The starting design was a 76-residue helical minibinder that laid its third and fourth helices across the β-strands of its target, a nuclear transport factor 2 family protein from Streptomyces.

Target sequence: MTETQSRTVQKTGEAPGWVTELYACFDRMDQEAMLAHFSDDARIRFGNSEPTVGPEEIRVRFAATADTIRRTAHTFTQVWESNGWAMLLADVEYTCHNEKVMSLPAATVLHRRADGLIDDMQVFVDVTPLFAP

Starting binder sequence: ESYIEELRRLLRRAKDKGDTSEVVELFRRLAEYFRERGDDDMIRFLEILFRAWFNNSNFEVVLGDLRQILRFIERQ

The two are predicted to dock like this:
């Protein structure tokens, strides 16, 4: 029986530890540490683009992002969790290689398997301002 | 409560009809629901999600995400 306690979405002053650990990898642009959080069949979707599936496709997408972005800093405003699913609300500061710095809001929906690996992730962010001249 | 059941019914209708106007109405109803509760975080989440949806015609993805939001609502 997969009884995970159904939880009311909890508003705290801190993100859960697994969120902090995952996004530390993203923030420092650490490709291999990031990939260790995903299952071999993981799907990541940015906005409405076609999903990237599996570690090789995800690595390519991350490398393309890393060409522009030197680092990020996620500040989580809220995390909702229920039955392996999570919704994450954050303000993300981007520092680009060309020294541009700006913050953009991001919303994420993801699923974690019982073993803690992410197999489904969709990130909603409008990065248009980041790439404006 | 009865408002949640109405939202669930709207979601089913939007999926069955493939009608984007039903999805916009669902967003409006969800935002109003959370506004009445003073849940600024969820309103902000919905705004970000809707902005991403507006730039894309993938109807089924948007419905899937709204379904997850309803599940979170039901557990409060």
């Amino acid at each position: 029986m997969t009884e995970t306690q159904s939880r009311t979405v909890q508003k705290t002053g801190e993100a859960p530890g697994w969120v902090t650990e995952l996004y530390a990898c993203f923030d420092r642009m650490d490709q291999e540490a990031m990939l260790a959080h995903f299952s071999d069949d993981a799907r990541i979707r940015f906005g409405n683009s076609e999903p990237t599936v599996g570690p090789e496709e995800i690595r390519v997408r991350f490398a393309a992002t890393a060409d522009t972005i030197r680092r990020t800093a996620h500040t989580f405003t809220q995390v909702w969790e229920s039955n392996g699913w999570a919704m994450l609300l954050a303000d993300v500061e981007y520092t680009c290689h060309n020294e541009k710095v700006m913050s953009l809001p991001a919303a994420t929906v993801l699923h974690r398997r019982a073993d803690g690996l992410i197999d489904d992730m969709q990130v909603f962010v409008d990065v248009t301002p980041l790439f404006a001249p | 409560e009865s408002y949640i059941e109405e939202l669930r019914r709207l979601l089913r209708r939007a999926k069955d009809k493939g009608d984007t106007s039903e999805v916009v109405e669902l967003f409006r109803r969800l935002a109003e629901y959370f506004r009445e509760r003073g849940d600024d975080d969820m309103i902000r989440f919905l705004e970000i999600l809707f902005r991403a949806w507006f730039n894309n015609s993938n109807f089924e993805v948007v419905l899937g995400d709204l379904r997850q939001i309803l599940r979170f609502i039901e557990r409060q």

From helix 3, binder residues D41, M42 and F45 gathered around the target's W80, while I48, L49 and A52 met the target's F124. From helix 4, F72 covered target W80, M87 and the residues between them. Hydrogen bonds ran from binder D41 to target Q78 and from binder R75 to target S82. All structures and effects described here were computed, and none was measured.

The first design combined N56H and D65F, and the modelled interaction was about as strong as before. H56 kept contact with target N48 and made a backbone hydrogen bond to it, while binder A52 lost its own. F65 reached beyond target F124 to V109 and Q122, but binder F72 let go of target W85 and A86. Gains and losses may have cancelled, and the starting design remained the current lead.

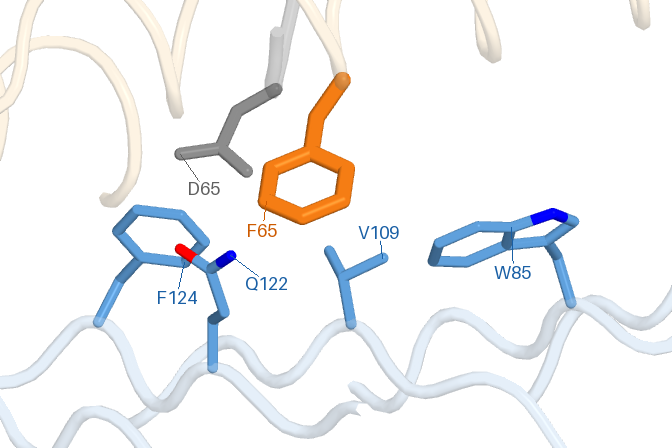
D65F is shown with target W85, V109, Q122 and F124, with the old side chain gray, the new one orange and the target's residues blue. Only one of the repeated predictions is pictured each time, with dashes for its possible hydrogen bonds; a bond that most other predictions lack is treated as absent in the text.

L7F with D41N was predicted to improve binding. Position 7, in helix 1, made no steady target contact with either side chain. N41 kept the aspartate's hydrogen bond to target Q78 and its contacts with W80 and L89. A neutral amide may be easier to bury there than a carboxylate, although an indirect effect of F7 could not be excluded. Both substitutions were carried into a new lead.

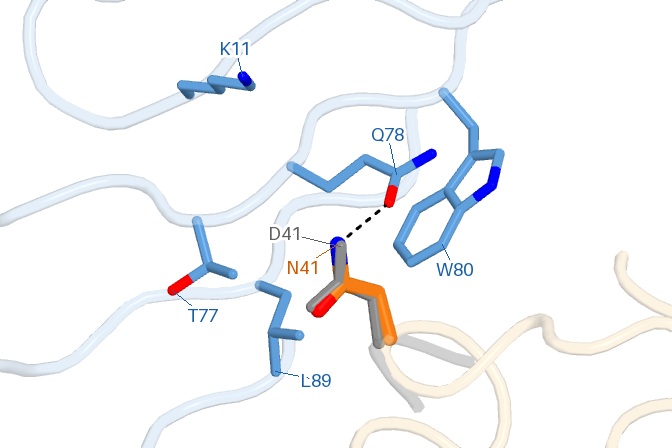
D41N is shown with target Q78, W80 and L89.

When F72T and R75E were made together, the modelled interaction became much weaker. The phenylalanine had spanned target W80, E81, S82 and M87, whereas threonine reached only M87. E75 still hydrogen-bonded to target S82, adding a bond to N83 and a salt bridge with R7. The lost nonpolar cover seemed the likelier cause, and the pair was dropped.

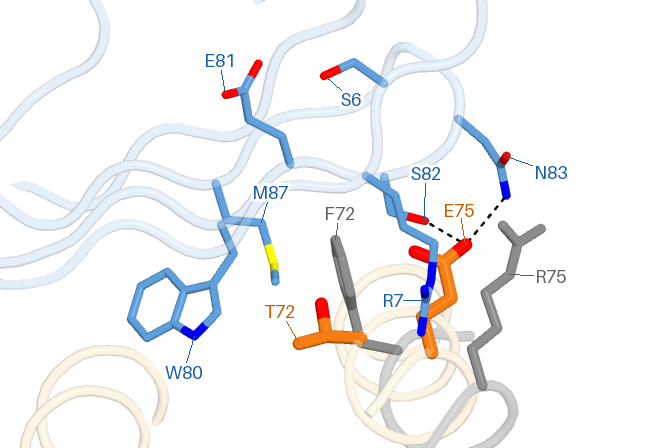
F72T and R75E are shown with target R7, W80, S82, N83 and M87.

N58P left predicted binding essentially unchanged. Neither residue at this binder loop position touched the target steadily. Proline restricts the backbone, and some contacts shifted elsewhere, but without net benefit, so the current lead stood.

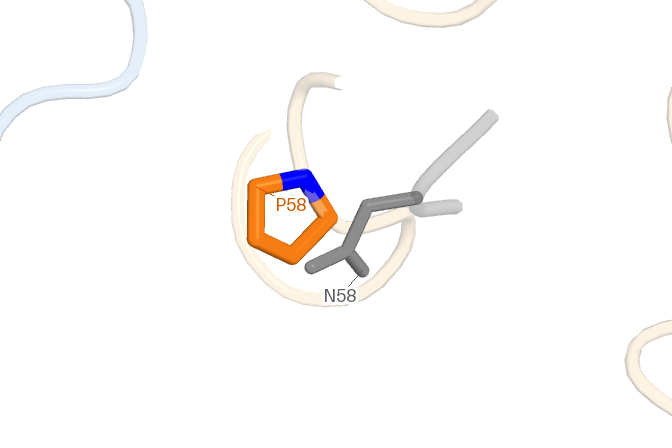
N58P is shown with no target residue close enough to draw.

A design carrying D65N and I69L was predicted to bind more weakly. N65 gained a hydrogen bond to target Q122 and stayed against F124, but lost V109. Leucine at 69 only grazed target M87, which isoleucine had contacted steadily. The new bond may not have repaid the looser packing, and neither substitution was kept.

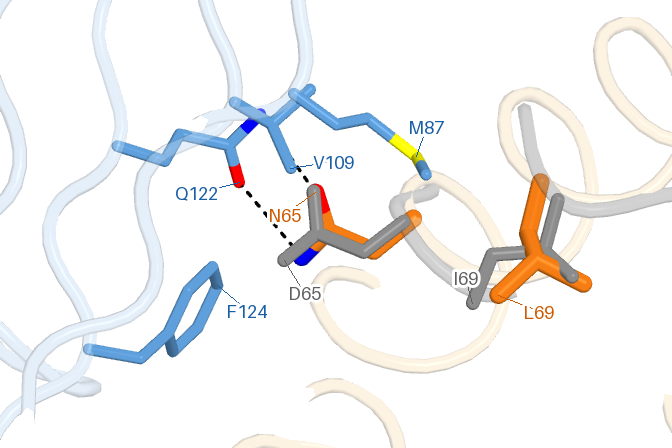
D65N and I69L are shown with target M87, V109, Q122 and F124.

R44F and I48Y made the binder far less likely to bind, by the model. In the current lead, R44 lay against target L89, and I48 fitted against target P105, A106, A107 and F124. The variant could not be placed reliably, so its contacts were unknown. Aromatic rings on successive helical turns may have been too bulky for this surface, and both were discarded.

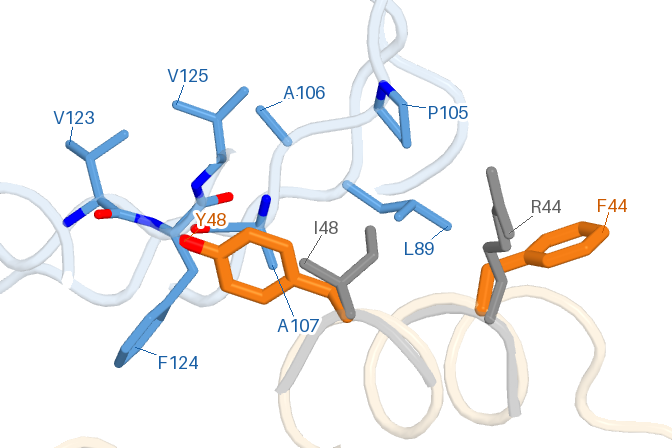
R44F and I48Y, laid onto the earlier design's pose, are shown with target L89, P105, A107 and F124.

F45V alone was predicted to stabilize the complex. This helix 3 residue sat in the middle of the interface, where valine kept the ring's contacts with target W80, M87, L89 and A107, giving up L88 and adding F124. Binder D65 also formed a salt bridge with target R45. The smaller side chain perhaps let the helices settle more comfortably while keeping the patch nonpolar. This design became the current lead.

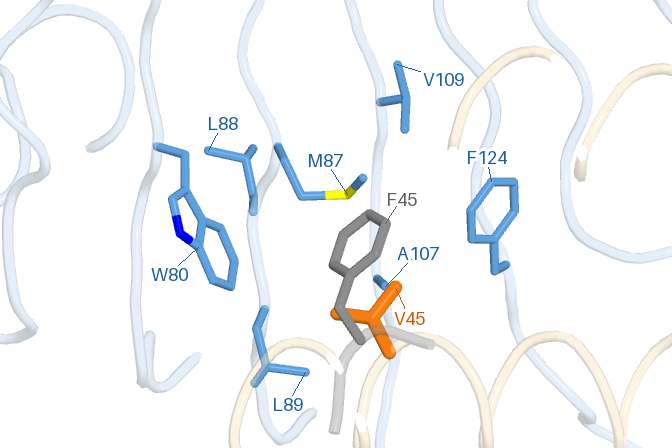
F45V is shown with target W80, M87, L89, A107 and F124.

With N56G and Q68V, the modelled interaction weakened sharply. Glycine lost the asparagine's contact with target N48, while V68 rested on target W85 and V109, which glutamine had only brushed. The binder moved, losing the backbone hydrogen bond from its A52 to target N48 and the salt bridge from its D65. Glycine may have loosened the end of helix 3, but the two effects were not separable. The lead was unchanged.

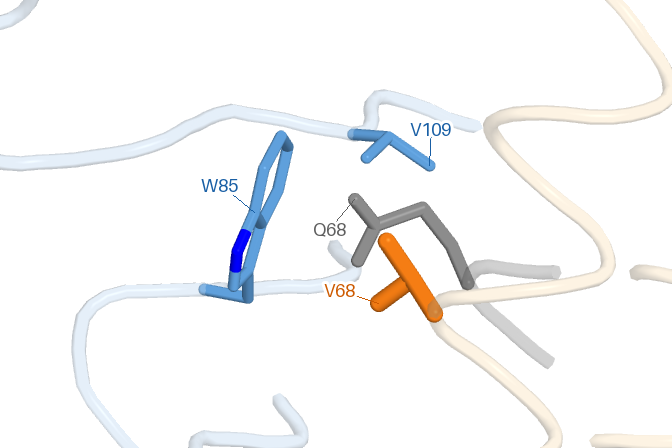
Q68V is shown with target W85 and V109, the old binder laid onto the new pose.

D65A together with Q68V was predicted to bind more tightly. Alanine gave up the salt bridge with target R45 but stayed against F124, and V68 again met target W85 and V109. The binder shifted, with its N56 now hydrogen-bonded to target N48 and its V61 making a backbone hydrogen bond to target Q122. Compact nonpolar residues plausibly suited this hydrophobic stretch, though neither earned the credit alone. Both entered the current lead, and the presence of V68 here cast suspicion on N56G in the preceding design.

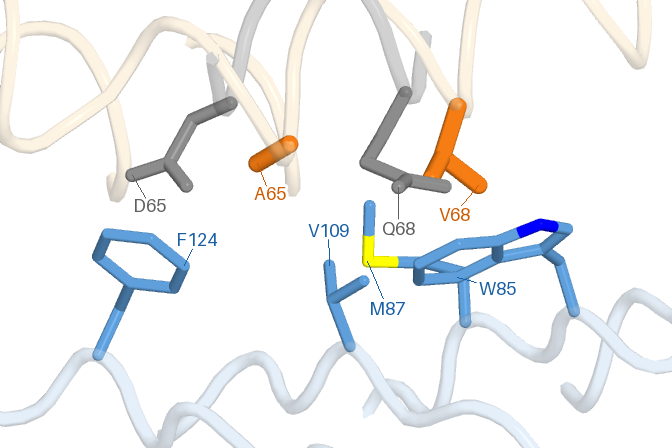
D65A and Q68V are shown with target W85, V109 and F124, the old binder laid onto the new pose.

I73L and R75E had no appreciable effect on predicted binding. Position 73 stayed clear of the target, and position 75 exchanged a contact with target E3 for hydrogen bonds to S82 and N83. Such bonds at an exposed edge compete with water and may be worth little. The pair was not adopted.

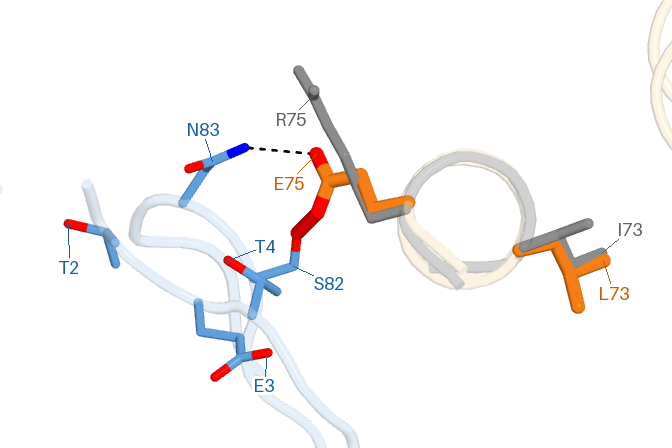
I73L and R75E are shown with target E3, S82 and N83.

After F72I, the binder was about as likely to bind as the current lead, by the model. Isoleucine lost target E81, S82 and M87 but held W80. An aromatic ring therefore appeared dispensable if a sizeable nonpolar group still met the tryptophan. The lead kept F72.

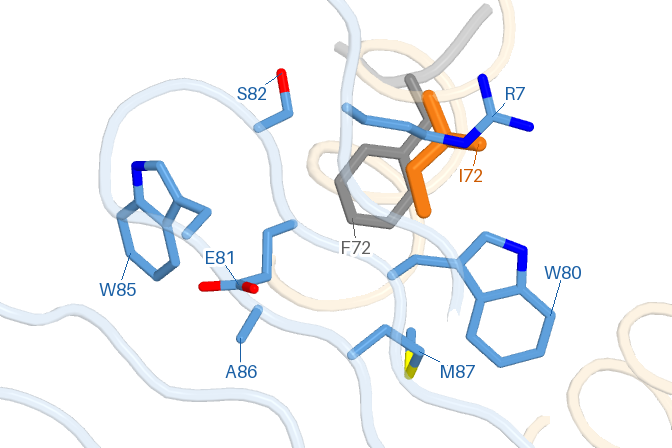
F72I is shown with target W80, E81, S82 and M87.

R51H with G64K neither strengthened nor weakened the modelled interaction noticeably. H51 made firmer contact with target D126 than arginine had. K64 reached target W85 and formed a salt bridge with D120, where glycine had made no steady contact. These additions brought no evident gain and were left out.

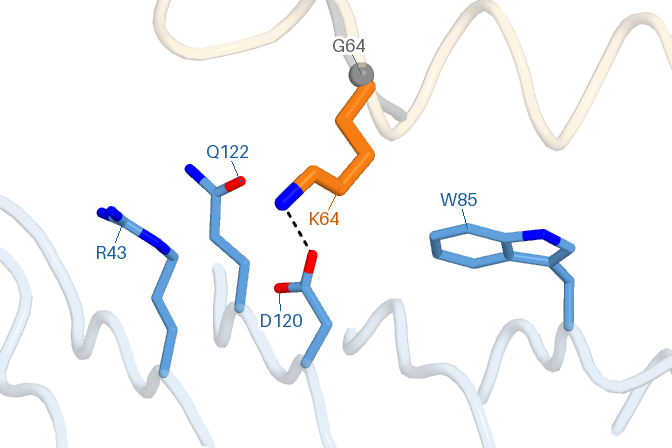
G64K is shown with target R43, W85, D120 and Q122.

F72T on its own was predicted to destabilize the complex severely and was rejected. Threonine only skimmed target W80 and lost E81, S82 and M87. Isoleucine, also β-branched, had been tolerated, so threonine's shorter reach and polar hydroxyl were the probable faults. This also suggested that F72T could account for the earlier loss alongside R75E.

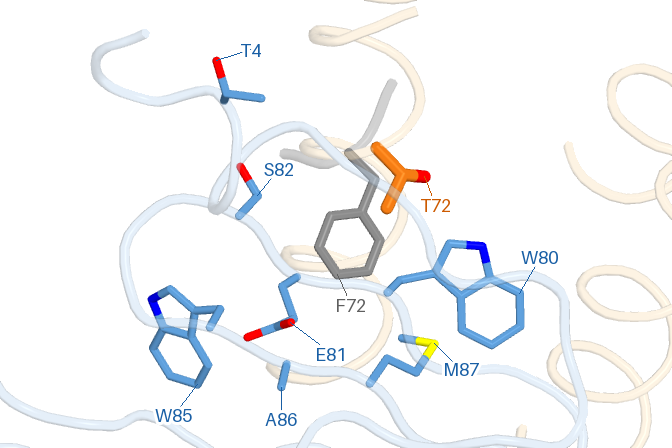
F72T is shown with target W80, E81, S82 and M87.

The combination of V45E and I48L was predicted to impair binding greatly, and no dependable binding arrangement emerged. Valine had lain against target W80, M87 and L89, and isoleucine against target P105, A106, A107 and F124. Burying a carboxylate in the former patch would be costly, although leucine's different branching may also have mattered. Neither was retained.

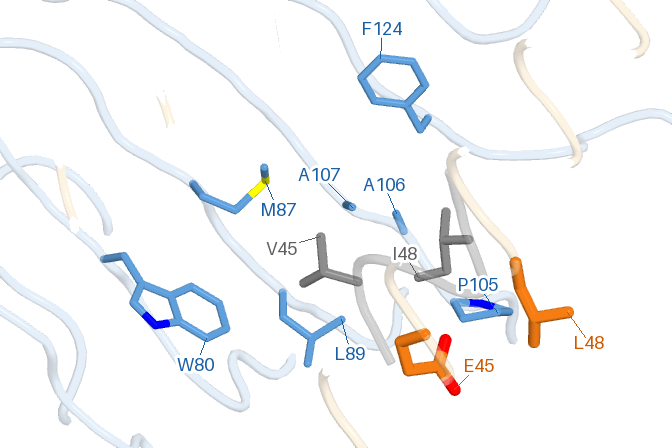
V45E and I48L, laid onto the earlier design's pose, are shown with target W80, M87, L89 and F124.

R71D and R75E weakened the modelled interaction and were set aside. R71 had lain against target W85, whereas the short aspartate hydrogen-bonded to S82 and N83. E75 left target E3 and only brushed S6, and binder V61 lost its backbone bond to target Q122. Since this lead had tolerated R75E alongside I73L, suspicion fell on R71D or on the pairing of two nearby negative charges.

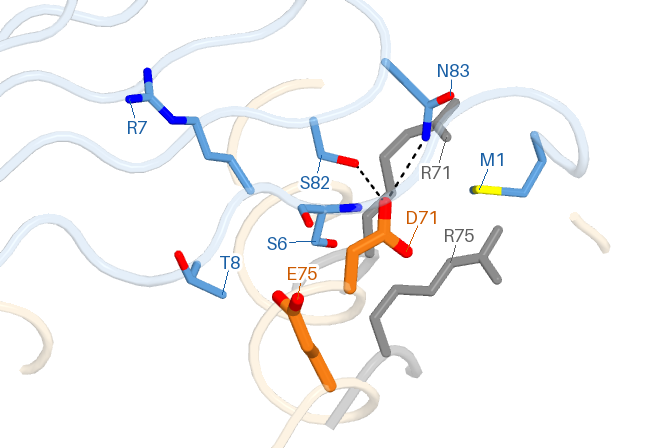
R71D and R75E are shown with target S6, S82 and N83, the old binder laid onto the new pose.

G64K by itself made no real difference to predicted binding. The lysine again touched target W85 and paired with D120. The cost of ordering and desolvating a flexible side chain may have offset that attraction, and the lead kept its glycine.

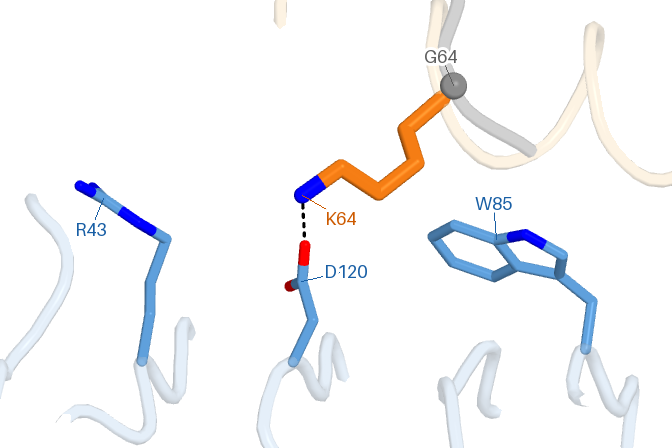
G64K is shown with target R43, W85 and D120.

F72I combined with R75E was predicted to bind about as tightly as the current lead, which stayed in place. I72 again held only target W80, while E75 traded target E3 for a salt bridge with R7 and a hydrogen bond to S82. As before, new polar links at this edge gave no clear advantage.

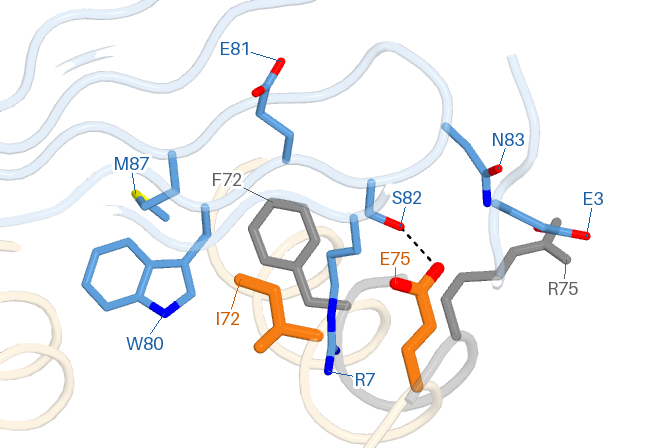
F72I and R75E are shown with target R7, W80, S82 and M87.

R44W with V62I left the binder much less likely to bind, by the model. Tryptophan kept target L89 and added P105, but lost the arginine's salt bridge with D91. Position 62 lost its faint contact with target F124. The binder moved, pulling its N41 off target W80 and its I48 off target P105 and A106. The bulky indole may have displaced helix 3, though V62I was not tested separately. Both were rejected.

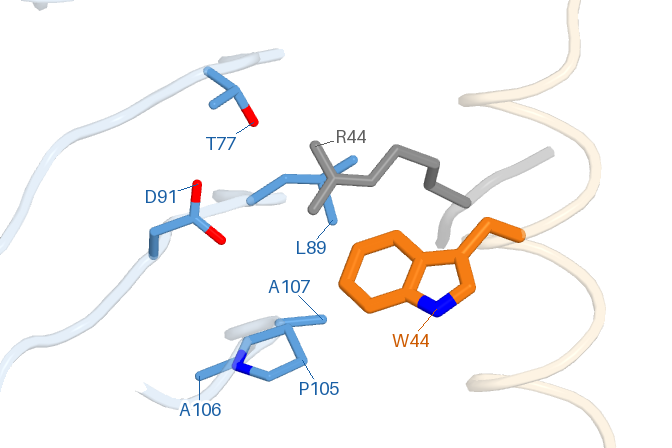
R44W is shown with target L89, D91, P105 and A106.

The best design overall carried L7F, D41N, F45V, D65A and Q68V. It was predicted to bind far more tightly than the starting design, with a confidently modelled interface.

Final binder sequence: ESYIEEFRRLLRRAKDKGDTSEVVELFRRLAEYFRERGDDNMIRVLEILFRAWFNNSNFEVVLGALRVILRFIERQ

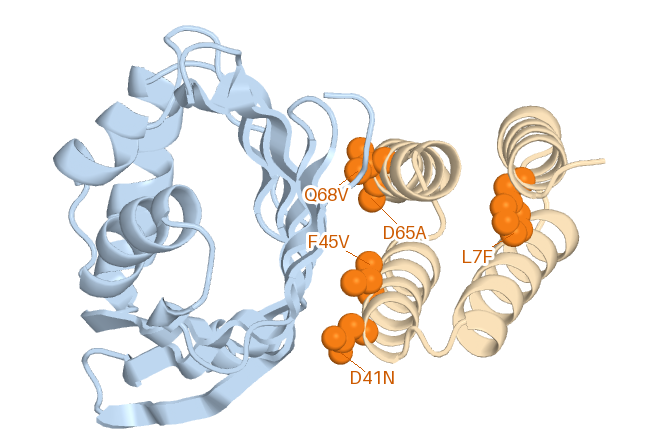
The final complex is shown with the target pale blue, the binder pale orange and the side chains that differ from the start as orange spheres.

The predictions favored a binder that covered the target's hydrophobic strands with well-fitted nonpolar side chains. On helix 3, this meant valine rather than phenylalanine at 45, against target W80, M87 and L89, with I48 retained against target P105 through A107 and F124. On helix 4, the preferred set was A65 against target F124, V68 against target W85 and V109, I69 against target M87, and phenylalanine or isoleucine at 72 against target W80. Around this core, the best design had N41 bonded to target Q78, R44 paired with target D91, N56 bonded to target N48, and R71 lying against target W85.

The clearest thing to avoid was threonine at binder position 72. On evidence from paired substitutions only, the predictions also disfavored aromatics at 44, a negative charge at 45 or 71, tyrosine or leucine at 48, glycine at 56, and N65 together with L69. Extra salt bridges and hydrogen bonds from binder positions 64 and 75 brought no predicted gain.